User: How does this starting minibinder sit on its target, a YdhG-like domain-containing protein?

Target: MSTTNVKVDEFLEKTQKWQKELQLLRKLVLECGLTEEYKWRQPCYSFQGSNIVLLGNFKDYCSLSFFKGVLLKDDYDIMVSPGKNSQSVKLIKFLSDREIINNENILKTYIYEAIEVEKLGIKVVLEEKENLKLCSELIEALAANKTLKAAFESLTPGRQRGYNLYFSAPKQQKTKIDRIEKYTKRIIDGYGFHDCVCGHSKKMPTCDGSHKYI

Starting binder: MSLSELSLRQLAAYRVLSRLLGILGNPARARREERKTGQTVEQAKRLVRAFYRSNPELFRAALRAYRREATGDEERERGIRELERLLEEER

A model of the two together, with the target as the first chain:
Amino acid sequence: MSTTNVKVDEFLEKTQKWQKELQLLRKLVLECGLTEEYKWRQPCYSFQGSNIVLLGNFKDYCSLSFFKGVLLKDDYDIMVSPGKNSQSVKLIKFLSDREIINNENILKTYIYEAIEVEKLGIKVVLEEKENLKLCSELIEALAANKTLKAAFESLTPGRQRGYNLYFSAPKQQKTKIDRIEKYTKRIIDGYGFHDCVCGHSKKMPTCDGSHKYI
Amino acid sequence: MSLSELSLRQLAAYRVLSRLLGILGNPARARREERKTGQTVEQAKRLVRAFYRSNPELFRAALRAYRREATGDEERERGIRELERLLEEER
């Protein structure tokens, strides 16, 4: 018996455009035996402590995101990348409840495959570029918050790299998520990771990280 | 056993195995997978062994389905041959 999460209940109650679709996805995911959580202000589903899928609510679609989607055999060709630099996350977009109902078996197949990937310990080992290979947790946070996404994309490449290195450094996903949430306002205010944010002014400096603090 | 006869869990196991055997049977695909995900051929071999050891019933069901789909497909047949060498070495 899957236990529902009150934060997810509240999320769905406030959702207007995609509520019916997201309720169907919730039911489908819970029928696969995943644990319901609430992360990055979105419904998140885990297997034995590892994140498997995330539900997304966007202006033009809703989605089922797979944290290790790149490892899945997508022979129905229904998965897309959330951005050109995503190396792990892939998602399926939905525009109607019929797309969910008509594809229930395929969707459950993908979810069970993702569970097997976790059970086998298959890891996505990413090739590090000098910049802009964002960790999956940051990619999901940017997808979930357009204000944050726009602000992050407006940072210089060096500032983006600084934040990404900091968010990617810990091994535990919870720590990565906590760091991203802690620095969300700072990014939105236009500051780099190393920028001085002294208490005398709330203005956003244009400095590209020459100051050292923290 | 055809793919239409598999349970959802057996089909998922088939799909995981199919990806791993595709790496074993095609050096160009193995290079692309390593570049894209960092997954090496040696890691794919370890994962195949781990899959076999952890759930041999699901593994065997997936392999039976893979063999039927591999008829006439040289890449898949090569992957099966590499798998058979791998499992014989485990003994």

Advisor: The binder's first helix lies against a target helix. Binder Leu8, Leu11 and Ala12 together cover target Lys108, Thr109, Tyr112 and Glu113. Binder Arg9 forms a salt bridge with target Glu116, and binder Arg15 with target Asp75 and Glu113. From the binder's third helix, Leu47 and Phe51 meet target Ile122 and Leu120. All structures here are modeled, and the binding outcomes are predicted from them, not measured.

User: With that as the baseline, what does Phe51Gln + Leu58Tyr do to the binder?

Advisor: The pair is computed to be unfavorable, with no reliable placement on the target. Binder Phe51 rests on target Leu120, while binder Leu58 only grazes target Glu116. Polar glutamine may weaken the hydrophobic contact, though this mutant cannot separate the two effects.

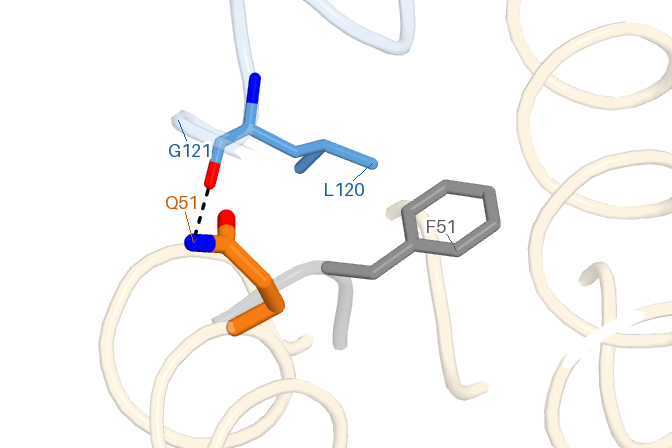
Phe51Gln near target Leu120 and Gly121, with the old side chain gray, the new one orange and target residues blue. These views use one predicted model apiece and draw its polar contacts as dashes; the text counts only contacts that most of the models share.

User: What about Thr71Gly?

Advisor: It is computed to be about neutral, so the baseline stays. This binder loop position makes no lasting target contact with either residue.

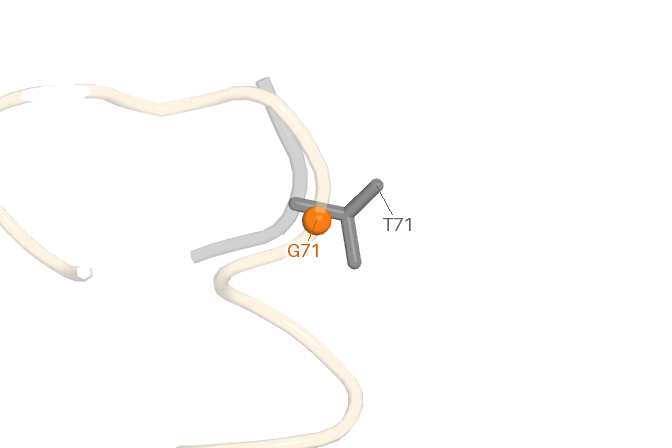
Thr71Gly, with no target residue close enough to draw.

User: And Val16His?

Advisor: This substitution is computed to be unfavorable. Binder Val16, in the first helix, lightly brushes target Glu113, Glu116, Val117 and Leu120. The mutant's placement is uncertain, but a larger, more polar ring may fit poorly there.

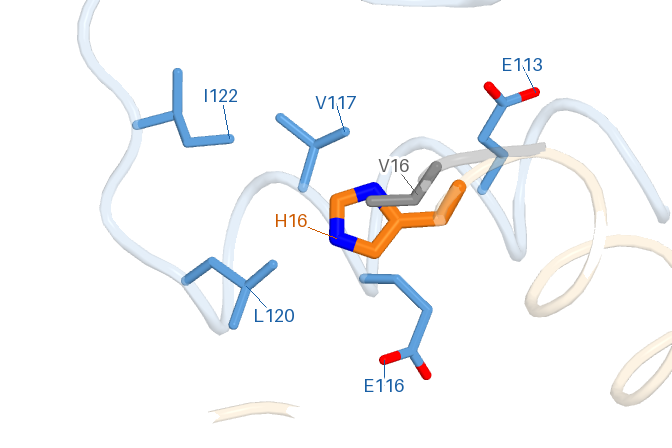
Val16His among target Glu113, Glu116, Val117, Leu120 and Ile122.

User: How does Val16Arg + Gly38Ile fare?

Advisor: It is computed to be strongly unfavorable, and no dependable complex emerges. Arginine may crowd valine's space despite the nearby target glutamates. Isoleucine could also distort the loop where binder Gly38 shares a backbone hydrogen bond with target Val125.

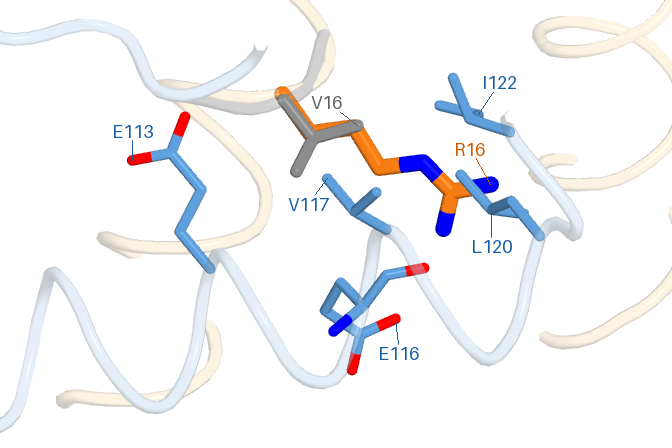
Val16Arg laid onto the baseline pose, near target Glu113, Glu116, Val117 and Leu120.

User: What happens with Arg15Leu + Arg19Met?

Advisor: Together they are computed to be highly unfavorable, leaving the binding mode unresolved. Leucine cannot form binder Arg15's salt bridges, and methionine cannot replace binder Arg19's hydrogen bond to the target Val70 backbone. Either loss could contribute.

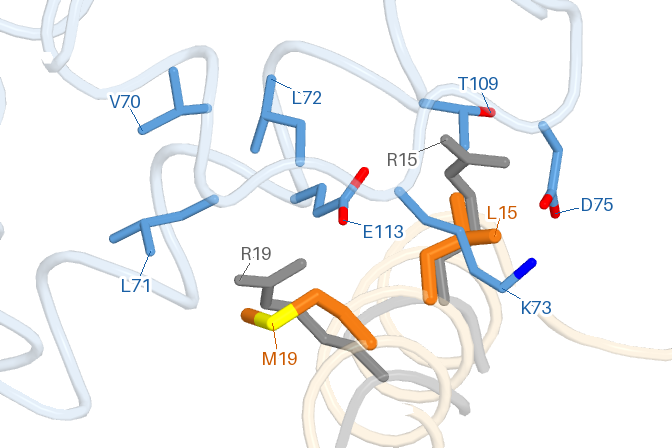
Arg15Leu + Arg19Met near target Val70, Leu71, Lys73, Asp75 and Glu113.

User: And Ser54Arg?

Advisor: This mutant is computed to be strongly favorable and becomes the baseline. In the binder's third helix, Ser54 scarcely reaches target Leu120, whereas arginine lies against target Lys119. Both are positively charged, so the gain probably reflects reach and packing.

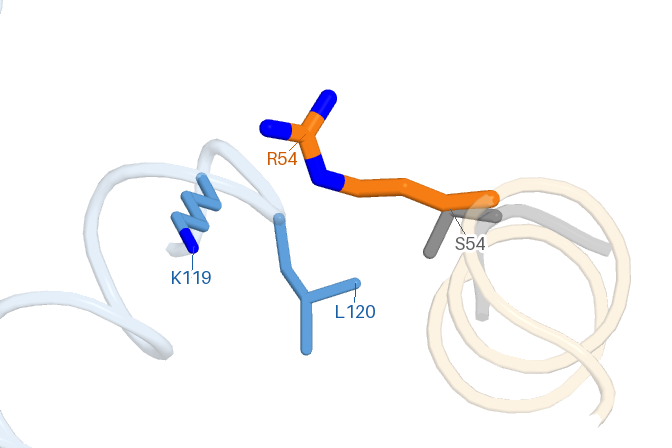
Ser54Arg beside target Lys119 and Leu120.

User: What does Arg15Ile do?

Advisor: The substitution is computed to be very unfavorable. Isoleucine still touches target Lys73 and Glu113, but loses the salt bridges to Asp75 and Glu113 and the packing against Thr109 and Tyr110. This acidic site appears to need a long, positive side chain.

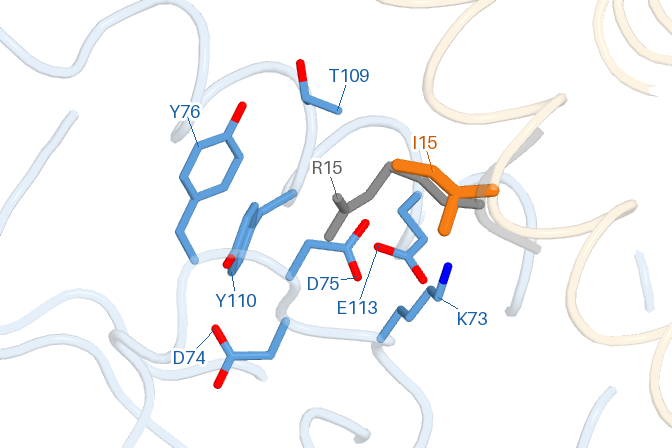
Arg15Ile near target Lys73, Asp75, Thr109, Tyr110 and Glu113.

User: How about Val16Lys + Arg19Leu?

Advisor: That combination is computed to be strongly unfavorable and yields no trustworthy pose. Lysine puts length and charge into what may be a tight space. Leucine cannot keep binder Arg19's hydrogen bond, which in this baseline goes to the target Leu71 backbone.

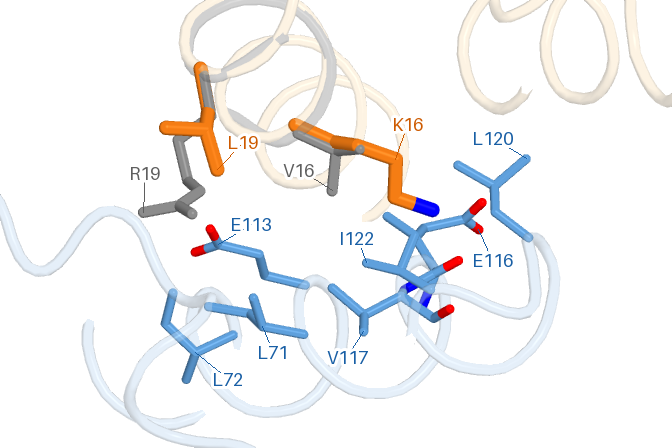
Val16Lys + Arg19Leu laid onto the baseline pose, near target Leu71, Glu113, Val117 and Leu120.

User: And Leu8Val + Arg15Lys?

Advisor: These are computed to be unfavorable. Binder Val8 keeps leucine's contacts with target Lys108 and Tyr112 and adds Thr109, while binder Ser18 gains contact with target Lys73. Binder Lys15 retains the salt bridge to target Asp75, but loses the one to Glu113 and the contact with Tyr110. Lysine may not span both acids as arginine's broad tip does, although valine could share responsibility.

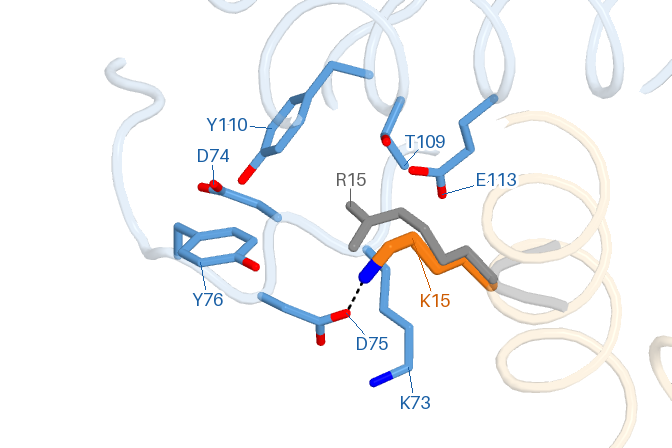
Arg15Lys near target Lys73, Asp75, Tyr110 and Glu113.

User: What comes of Arg19Val?

Advisor: Its effect is computed to be roughly neutral, and the baseline keeps arginine. Valine gives up the hydrogen bond and packing with target Leu71 and leans on target Lys73. The old contacts seem dispensable, or the new one compensates.

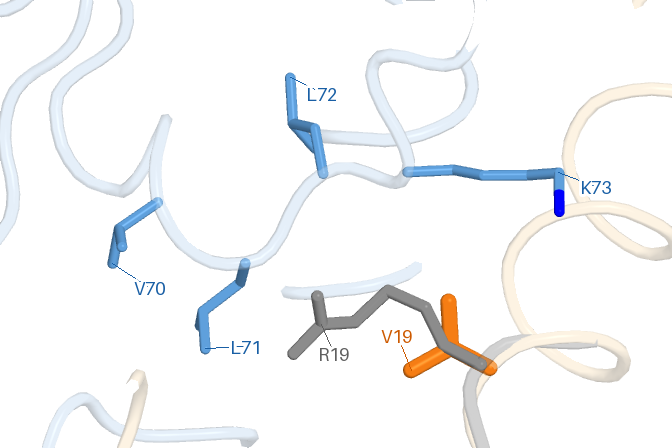
Arg19Val beside target Val70, Leu71, Leu72 and Lys73.

User: What about Ala12Tyr + Arg15Val?

Advisor: This pairing is computed to be highly unfavorable, with no clear docking position. Binder Ala12 nestles against target Tyr112 and Glu113, where tyrosine probably lacks room. Valine also removes the charge behind binder Arg15's salt bridges, so the cause is not isolated.

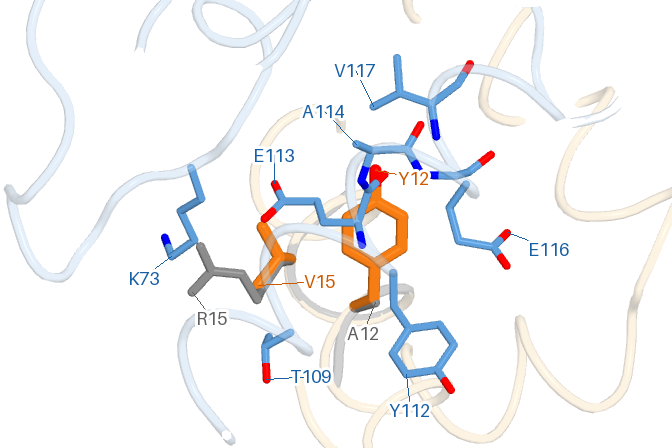
Ala12Tyr + Arg15Val laid onto the baseline pose, near target Lys73, Tyr112 and Glu113.

User: And Arg9Leu + Ala12Leu?

Advisor: The two leucines are computed to be very unfavorable, and the modeled arrangement is unreliable. One forfeits binder Arg9's salt bridge to target Glu116, though it also removes a positive charge near target Lys119. The other may push the helices apart where alanine fits closely.

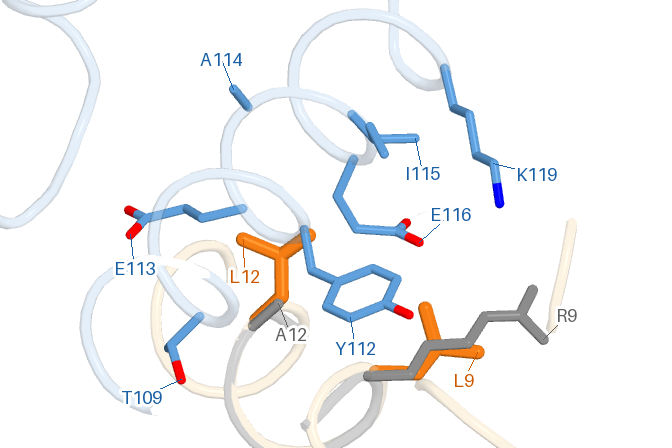
Arg9Leu + Ala12Leu laid onto the baseline pose, near target Tyr112, Glu113, Glu116 and Lys119.

User: How does Glu5Asp + Asn55Tyr fare?

Advisor: It is computed to be favorable, and both substitutions join Ser54Arg in the baseline. Binder Asn55, in a loop, has no stable target contact, whereas tyrosine lies against target Lys119 and Leu120. Binder position 5 makes no lasting contact either way, so the ring is the likelier contributor, though neither substitution is tested alone.

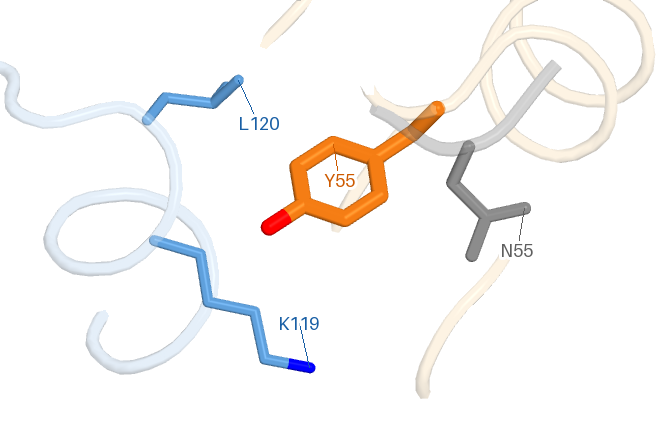
Asn55Tyr beside target Lys119 and Leu120.

User: What does Leu8Pro do?

Advisor: Proline here is computed to be unfavorable. The binder shifts pose, and leucine's packing against target Lys108 and Tyr112 gives way to a glancing contact with Glu116. Proline offers less hydrophobic surface and may disturb the first helix.

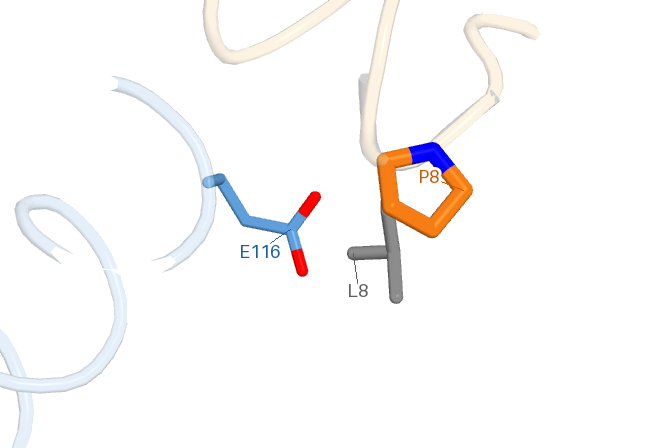
Leu8Pro near target Glu116, with the old binder laid onto the new pose.

User: And Phe51Gln by itself?

Advisor: Against this baseline it is computed to be strongly unfavorable, with no convincing bound structure. As a lone substitution, it suggests that the aromatic cover over target Leu120 matters and that a polar amide cannot supply it.

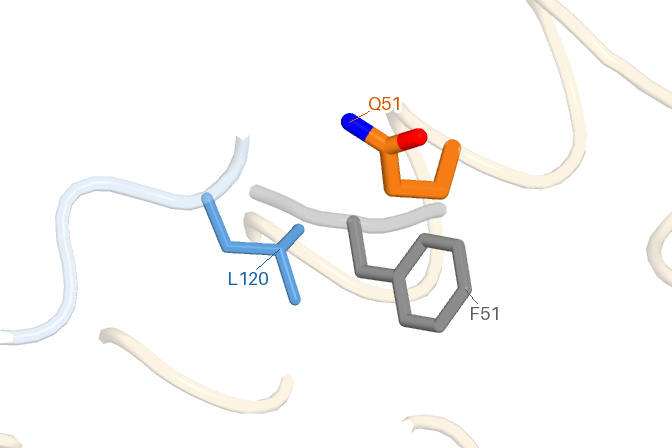
Phe51Gln beside target Leu120.

User: What about Leu47Tyr?

Advisor: This one is computed to be favorable and enters the baseline. Tyrosine preserves leucine's contact with target Ile122 and adds a hydrogen bond to the target Lys123 backbone. A ring tipped with a hydroxyl seems suited to a loop offering both hydrophobic surface and backbone polar groups.

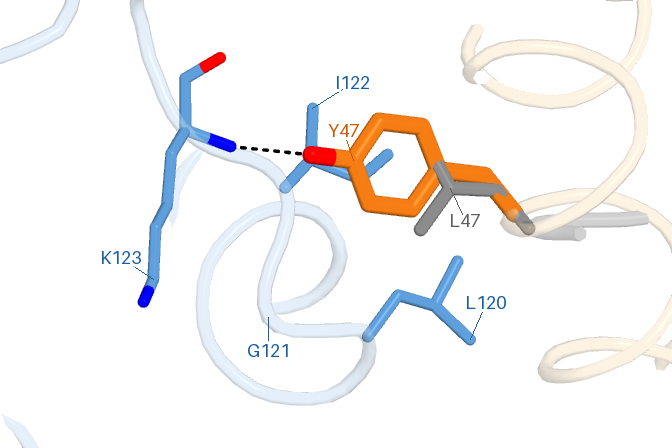
Leu47Tyr near target Leu120, Gly121, Ile122 and Lys123.

User: And Val16Asp?

Advisor: Aspartate is computed to be highly unfavorable, leaving the binder without a well-defined position. Where valine skims the target, a negative charge would plausibly repel target Glu113 and Glu116 and sit poorly beside Val117, Leu120 and Ile122.

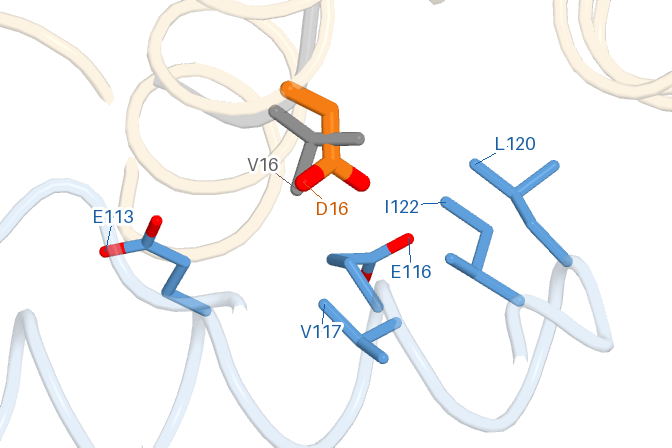
Val16Asp laid onto the baseline pose, near target Glu113, Glu116, Val117, Leu120 and Ile122.

User: Which design comes out best overall?

Advisor: The one carrying Glu5Asp + Leu47Tyr + Ser54Arg + Asn55Tyr. It is computed to be far more favorable than the start, with a confidently modeled interface.

Its sequence: MSLSDLSLRQLAAYRVLSRLLGILGNPARARREERKTGQTVEQAKRYVRAFYRRYPELFRAALRAYRREATGDEERERGIRELERLLEEER

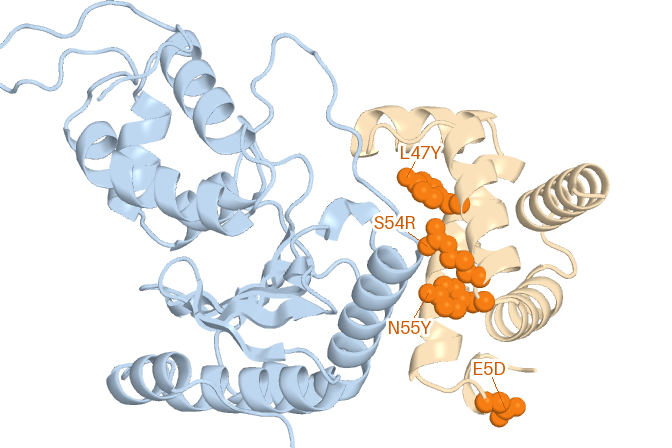
The final complex, with the target pale blue, the binder pale orange and side chains that differ from the start as orange spheres.

User: So what does this target want from a binder?

Advisor: On the binder's first helix, the predictions favor Arg15 spanning target Asp75 and Glu113, leucine at position 8 and compact, nonpolar valine at 16. They also support keeping Arg9 and a small Ala12, though those change only in combinations. Position 19 tolerates valine.

Around target Lys119 to Lys123, they favor large binder side chains: Phe51 for hydrophobic cover, Tyr47 for packing plus a hydrogen bond, and probably Tyr55 for added packing. Binder Arg54 supplies reach, hydrogen bonding to the target Lys119 backbone in the final model.

They argue against removing the binder's charge at 15, placing bulky or charged residues at 16, introducing proline at 8, or trading the ring at 51 for a polar amide.